The target is a transposase IS200-like domain-containing protein.

Target sequence: MRSRYKIVKNSNLYFITSTIVGWLPVFTEKIFCDIIVNSLTYCRQKKGLRLFAYVVMDTHIHLLVSSEAVSGIIRDFKSYTAREIIRIAKENQRKRLLKQFEFYKKGHKATSEYQVWQEGFHPQVVAQEDVFRQKVAYIHCNPVRRGLVEDAGHWVYSSAGNYLYGKGCIEIDQIEL

Starting minibinder sequence: MPDPFSDREYERIARFLARLPEGSDEDFDELLRLMQEAARAPPEEQRAKRRAVLRRIRELARKRGLPA

In silico complex, binder last:
Amino acid sequence: MRSRYKIVKNSNLYFITSTIVGWLPVFTEKIFCDIIVNSLTYCRQKKGLRLFAYVVMDTHIHLLVSSEAVSGIIRDFKSYTAREIIRIAKENQRKRLLKQFEFYKKGHKATSEYQVWQEGFHPQVVAQEDVFRQKVAYIHCNPVRRGLVEDAGHWVYSSAGNYLYGKGCIEIDQIEL
Amino acid sequence: MPDPFSDREYERIARFLARLPEGSDEDFDELLRLMQEAARAPPEEQRAKRRAVLRRIRELARKRGLPA
């Protein structure tokens, strides 16, 4: 269903990329992908985040979201998911992964000896319907362009299934265009 | 502050380290140590230290039949 031109009326709509330090392929394992998608669900249910599209790639994620407090929500999301990734790595005795997170830690901080996400927050504002549709297509086609699957709907850890089949591994929000 | 490796070099290193089998912890630790030496090296030594990392990866790849 096509909207005319009313996609982003005070919506604070953003395209966001977050990448693991050193381009480490953390998300080749289901247990780590689940941390991401479960945390996105929490942000939707408890933090007022609207999630219009996402993909979990092996080394990074892309999100298409709306929030009046996007910076704080993403900061908290990255902090929480980093702690969970470290907790799981410790529980599963992933010593090599922990050593790599330690190697990428820059400076000394009393609360953490590991770095999981690359630093920085550089959201791209999405102000127009055609840009929104372009970003959705980019997000869903990323695994196809990387040669990981032949069909965007075959990638489990993305919103492609939600758009194509009405369901995916987590729920997302529908945008009113 | 110069980083001894480009983003592409870091990705290459990460892929290689992920392929090292569980019985190769000594090789894994050696590579991390060499990377730390490159990161700590004065600027005039960084090129040589970076090359030492990449050379060691090629040597281990040949020894173990892995892609470098």

Every structure described here, and every gain, loss or tie in binding, is a computational estimate rather than a measurement.

## A14S

Q: The binder's A14, in helix 1, rests against the target's L24. Does predicted binding drop with A14S?

A: No, it holds about steady, and the starting design remains the baseline. Serine keeps the L24 contact and adds a hydrogen bond to the backbone of target G22. That bond may only repay the cost of taking a hydroxyl out of water.

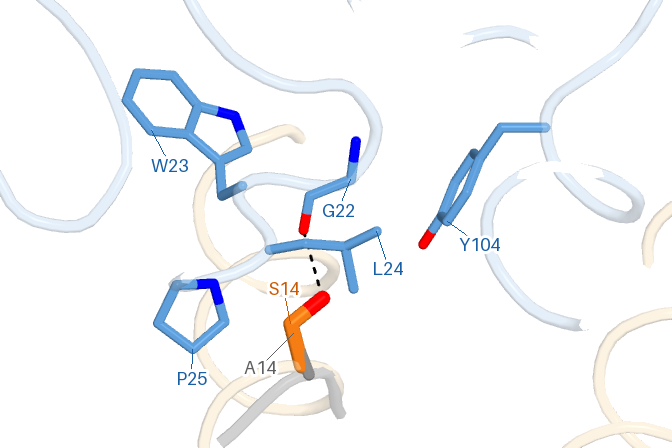
A14S, with the old side chain in gray, the new one in orange, and target residues including G22 and L24 in blue. The close-ups each come from a single predicted structure, whose polar contacts are dashed; some don't hold up in repeat predictions, and the text doesn't count them.

## E22F and F28V

Q: The binder's loop residue E22 grazes target R96, while F28 in helix 2 lies against target R96, K99 and Q100. With E22F and F28V, would modelled binding get stronger?

A: No, it would weaken sharply, and the mutant has no reliable bound pose. Valine may be too short to fill the phenylalanine's place, though this pair cannot separate the two changes.

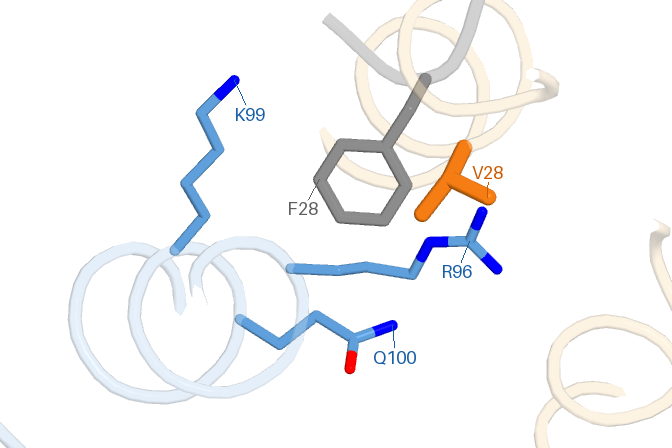
F28V beside target R96, K99 and Q100.

## E11V and M35R

Q: The binder's E11, in helix 1, touches target W23, and M35, in helix 2, touches target F103. Do E11V and M35R tend to improve or spoil predicted binding?

A: They spoil it badly, leaving no trustworthy model of the complex. A charged arginine may suit the greasy F103 ring poorly, but the change at position 11 could also contribute.

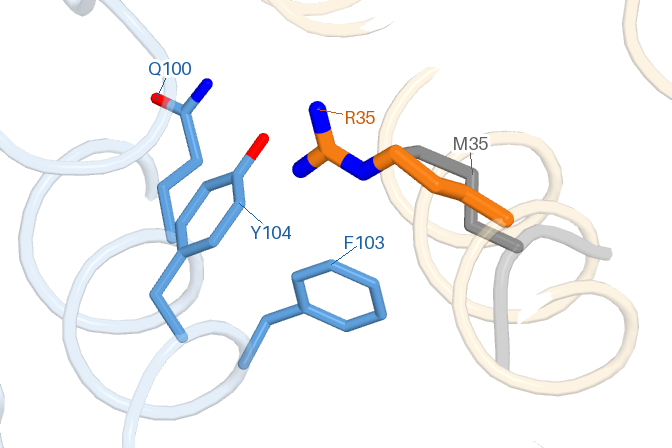
M35R laid onto the baseline's pose, near target Q100, F103 and Y104.

## D3T and D7Y

Q: The binder's loop residue D3 brushes target K106, and D7 in helix 1 sits against target W23. Are D3T and D7Y a favorable pair?

A: No, the prediction is unfavorable. T3 has no stable target contact, Y7 still meets W23, and the binder's Y10 trades target G22 for W23. The added ring may disturb local packing, although neither change is tested alone.

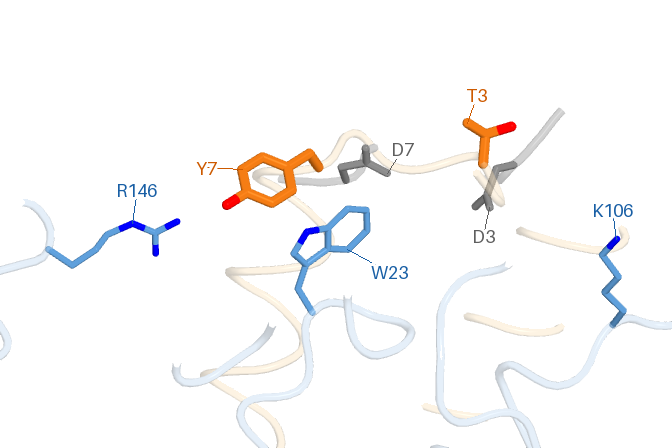
D7Y and D3T with target W23, K106 and R146.

## D3S

Q: D3S replaces the same loop aspartate, with its faint contact to target K106. Is this mutant predicted to be affinity-enhancing, affinity-reducing or neutral?

A: Strongly affinity-reducing in the model, which can no longer place the binder with confidence. So marginal a contact does not explain so large a loss.

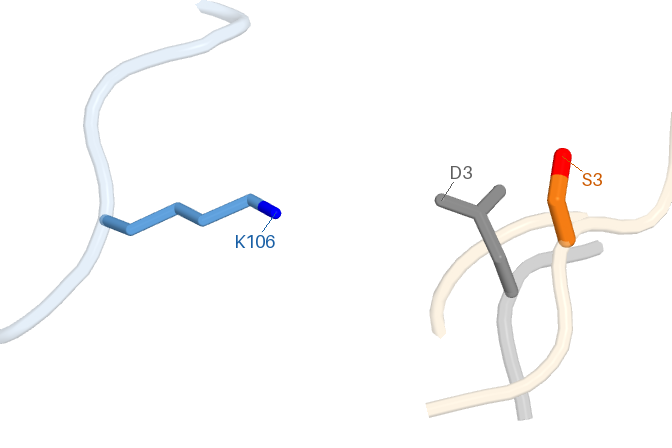
D3S near target K106.

## A39Y

Q: The binder's A39, in helix 2, makes no consistent contact with the target. Does computed binding drop with A39Y?

A: No, it climbs, and this mutant becomes the baseline. Tyrosine reaches target F103, probably extending the nonpolar surface that helix 2 lays against that ring. Elsewhere, the binder's D7 gains a hydrogen bond to target W23, and its Y10 also comes into contact with W23.

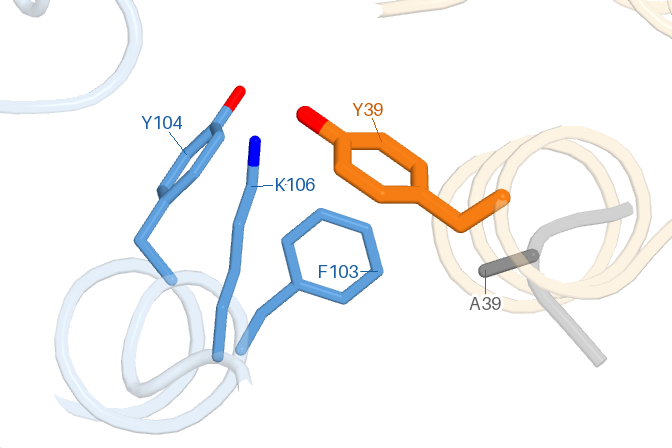
A39Y with target F103, Y104 and K106.

## M35F

Q: One turn back along helix 2, the binder's M35 also leans on target F103. If the binder carried M35F, would predicted binding get stronger?

A: No, it would become much weaker, with no dependable pose. A flexible methionine may fit a space that a rigid ring cannot. The earlier mutant containing M35R is also consistent with a selective site.

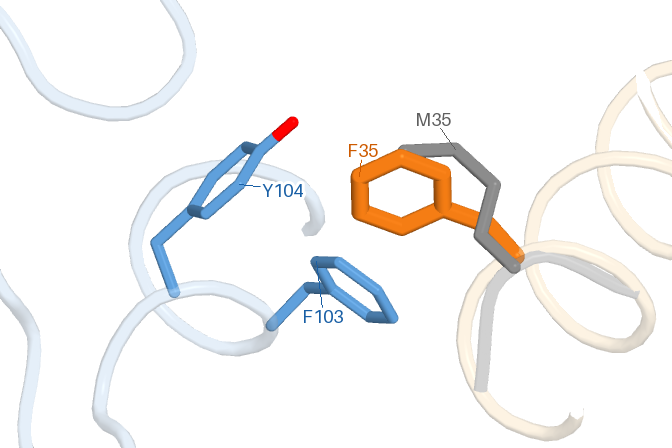
M35F laid onto the baseline's pose, beside target F103 and Y104.

## R15V and F28Y

Q: The binder's R15, in helix 1, sits near another positive charge, target R146, while F28 covers target R96, K99 and Q100. Do R15V and F28Y improve or spoil modelled binding?

A: They spoil it severely, and no convincing complex emerges. Any relief from charge repulsion seems outweighed. The tyrosine hydroxyl may fit poorly, or valine may destabilize helix 1, but the pair leaves the cause open.

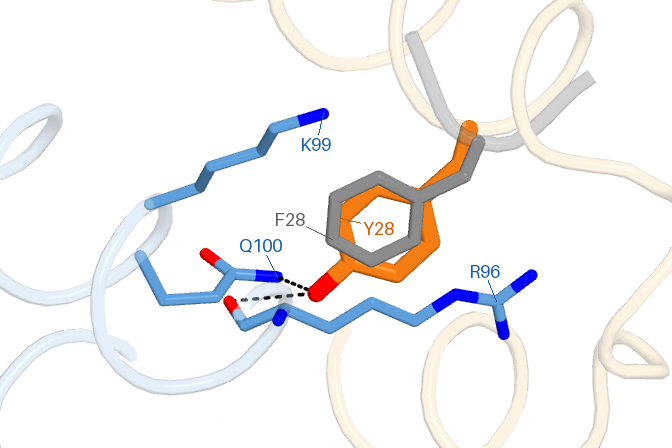
F28Y among target R96, K99 and Q100.

## Y10Q

Q: The binder's Y10, in helix 1, contacts target G22, W23 and Y104. Is Y10Q a favorable change?

A: Yes, it is predicted to be highly favorable, and it joins A39Y in the baseline. Glutamine keeps G22 and W23 but gives up Y104, and the binder's E11 now lies near the similarly charged target D58. These contacts do not explain the gain, though a slimmer, polar side chain may sit more comfortably against this target loop.

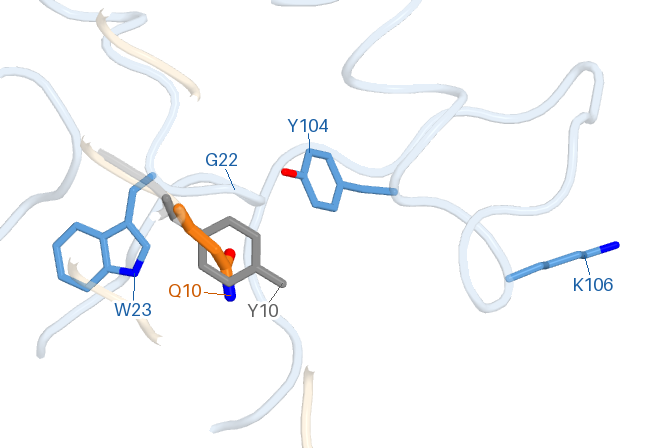
Y10Q with target G22, W23, Y104 and K106.

## D29Y

Q: The binder's D29, in helix 2, forms a salt bridge with target K99. Does D29Y enhance predicted affinity, reduce it or count as neutral?

A: Neutral, so the baseline keeps D29. Tyrosine lies against K99, and contact with the lysine's hydrocarbon stem may compensate for the missing charge pair. The binder's Q36 loses a hydrogen bond to the backbone of target H108, while its E11 is no longer close to target D58.

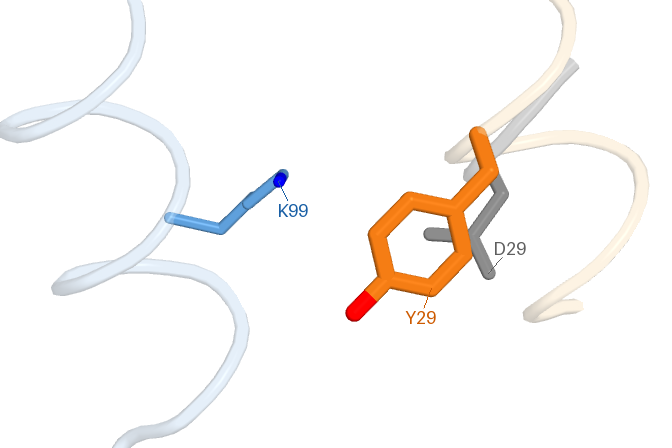
D29Y beside target K99.

## Y39H

Q: In the current baseline, the binder's Y39 touches both F103 and H108 on the target. Does expected binding drop with Y39H?

A: No, it stays roughly level, and Y39 is retained. Histidine keeps F103 but loses H108. As with D29Y, the Q36 hydrogen bond and E11's approach to target D58 disappear. A ring that reaches F103 seems sufficient here.

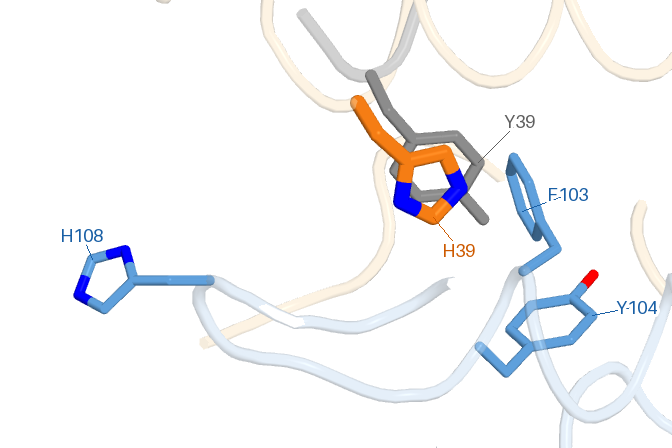
Y39H with target F103, Y104 and H108.

## E11K and F28A

Q: The binder's E11 now touches target W23, lies near target D58 and forms a salt bridge with target R146. Its F28 still spans target R96, K99 and Q100. Would E11K with F28A strengthen predicted binding?

A: No, it would weaken greatly. K11 retains only W23, and A28 only R96. Binder D25 loses its salt bridge to R96, binder L32 shifts from target F103 to K99, and binder Q36 loses its bond to target H108. New links from the binder's L17 backbone to R96 and its E22 to target R94 apparently cannot compensate. From this pair alone, either change could be responsible.

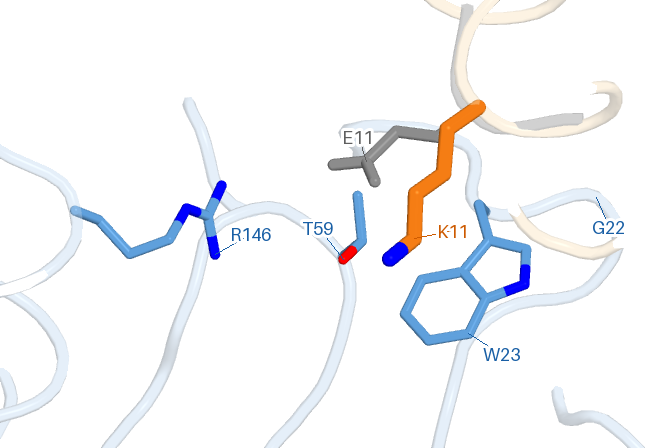
E11K near target G22, W23, T59 and R146.

## F28A

Q: F28A alone removes the binder's ring from target R96, K99 and Q100 while leaving E11 intact. Does it improve or spoil computed binding?

A: It spoils it by a wide margin, so F28A could account for the previous loss. Alanine again reaches only R96. The binder's L17 and E22 make similar new links, while its D25 loses the R96 salt bridge and its L32 leaves target F103. The ring probably both fills space and holds helix 2 in position for its neighbors.

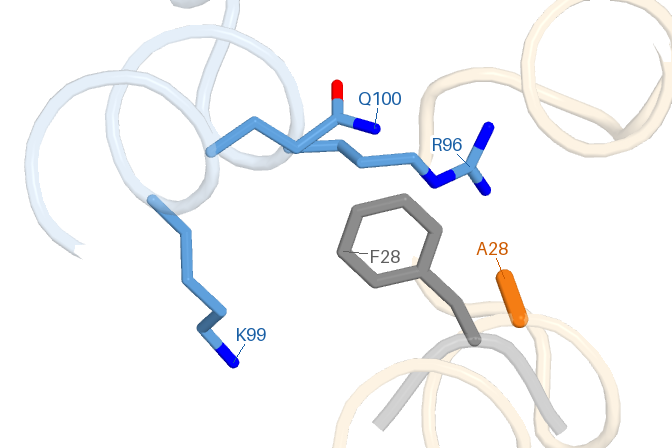
F28A beside target R96, K99 and Q100.

## L17M and L54F

Q: The binder's L17, in helix 1, only skims target R96 and Q100, and L54, in helix 3, has no lasting target contact. Are L17M and L54F favorable together?

A: Yes, the prediction is favorable, and both enter the baseline. The contacts offer no explanation: M17 still skims the same residues, F54 has no regular target partner, and the binder's Q36 loses its bond to target H108. Better packing within the binder is possible, but neither change can take individual credit.

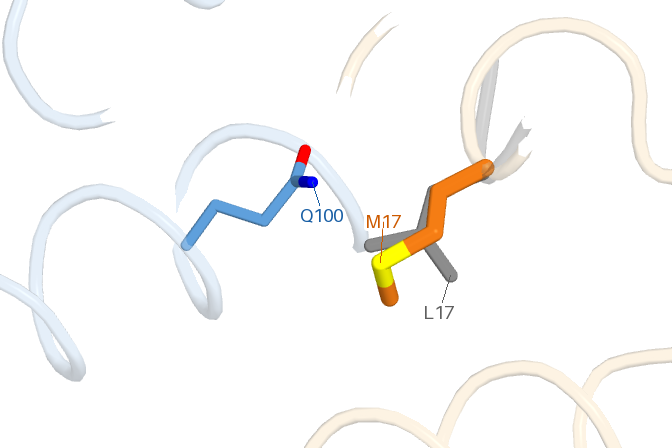
L17M near target Q100.

## E11R

Q: E11R reverses the charge of the binder glutamate that touches target W23, sits near target D58 and pairs with target R146. Is it affinity-enhancing, affinity-reducing or neutral in the model?

A: Neutral, so E11 stays. Arginine keeps the W23 contact, while both the attraction to R146 and the repulsion from D58 disappear. Those effects may cancel, suggesting that a long side chain against W23 matters more than its charge.

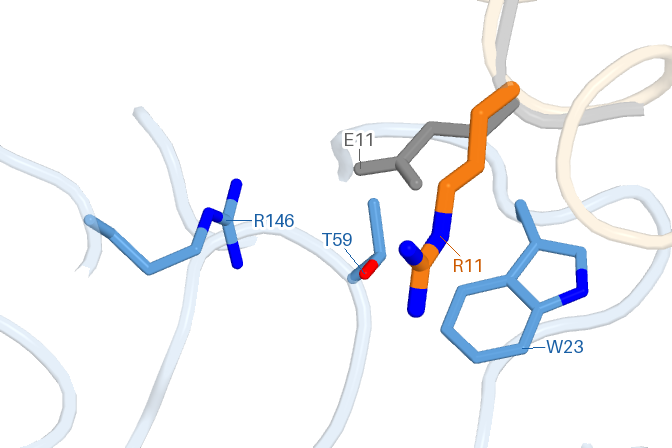
E11R with target W23, T59 and R146.

## What this target wants

The best design of the series carries Y10Q, L17M, A39Y and L54F. It is predicted to bind far better than the start, with a confidently modelled interface.

Final sequence: MPDPFSDREQERIARFMARLPEGSDEDFDELLRLMQEAYRAPPEEQRAKRRAVFRRIRELARKRGLPA

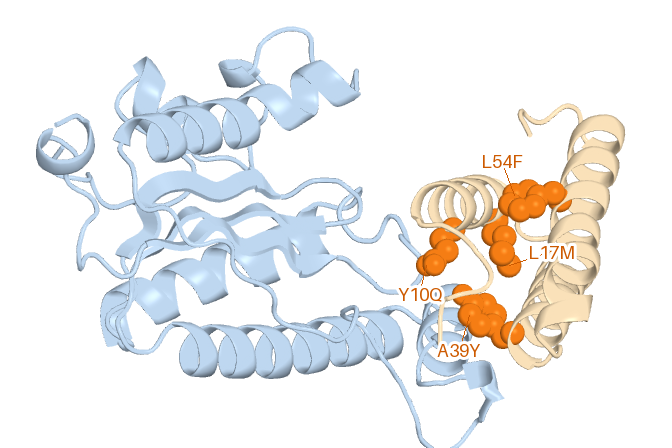
The final complex, with the target in pale blue, the binder in pale orange, and side chains that differ from the start as orange spheres.

The predictions favor a helix 2 anchored by phenylalanine at binder position 28, against target R96, K99 and Q100. The binder's L32, M35 and Q36 gather around target F103, helped by a ring at position 39, where tyrosine and histidine do about equally well. Polar contacts flank this patch. Target R96 is held by binder S24, D25 and the backbone of L20 and P21, while binder R40 bonds to the backbone of target H108. Binder position 29 can meet target K99 with either aspartate or tyrosine.

On helix 1, which faces the target's G22 to L24 loop, the predictions prefer glutamine to tyrosine at position 10. They accept glutamate or arginine at 11 and alanine or serine at 14, with D7 hydrogen bonding to target W23. The binder's M17 and F54 are favored as a pair.

The clearest changes to avoid in the binder, according to the predictions, are trimming F28 to alanine, replacing M35 with phenylalanine and swapping D3 for serine. Every mutant that alters one of these positions fares worse, even though D3 hardly meets the target.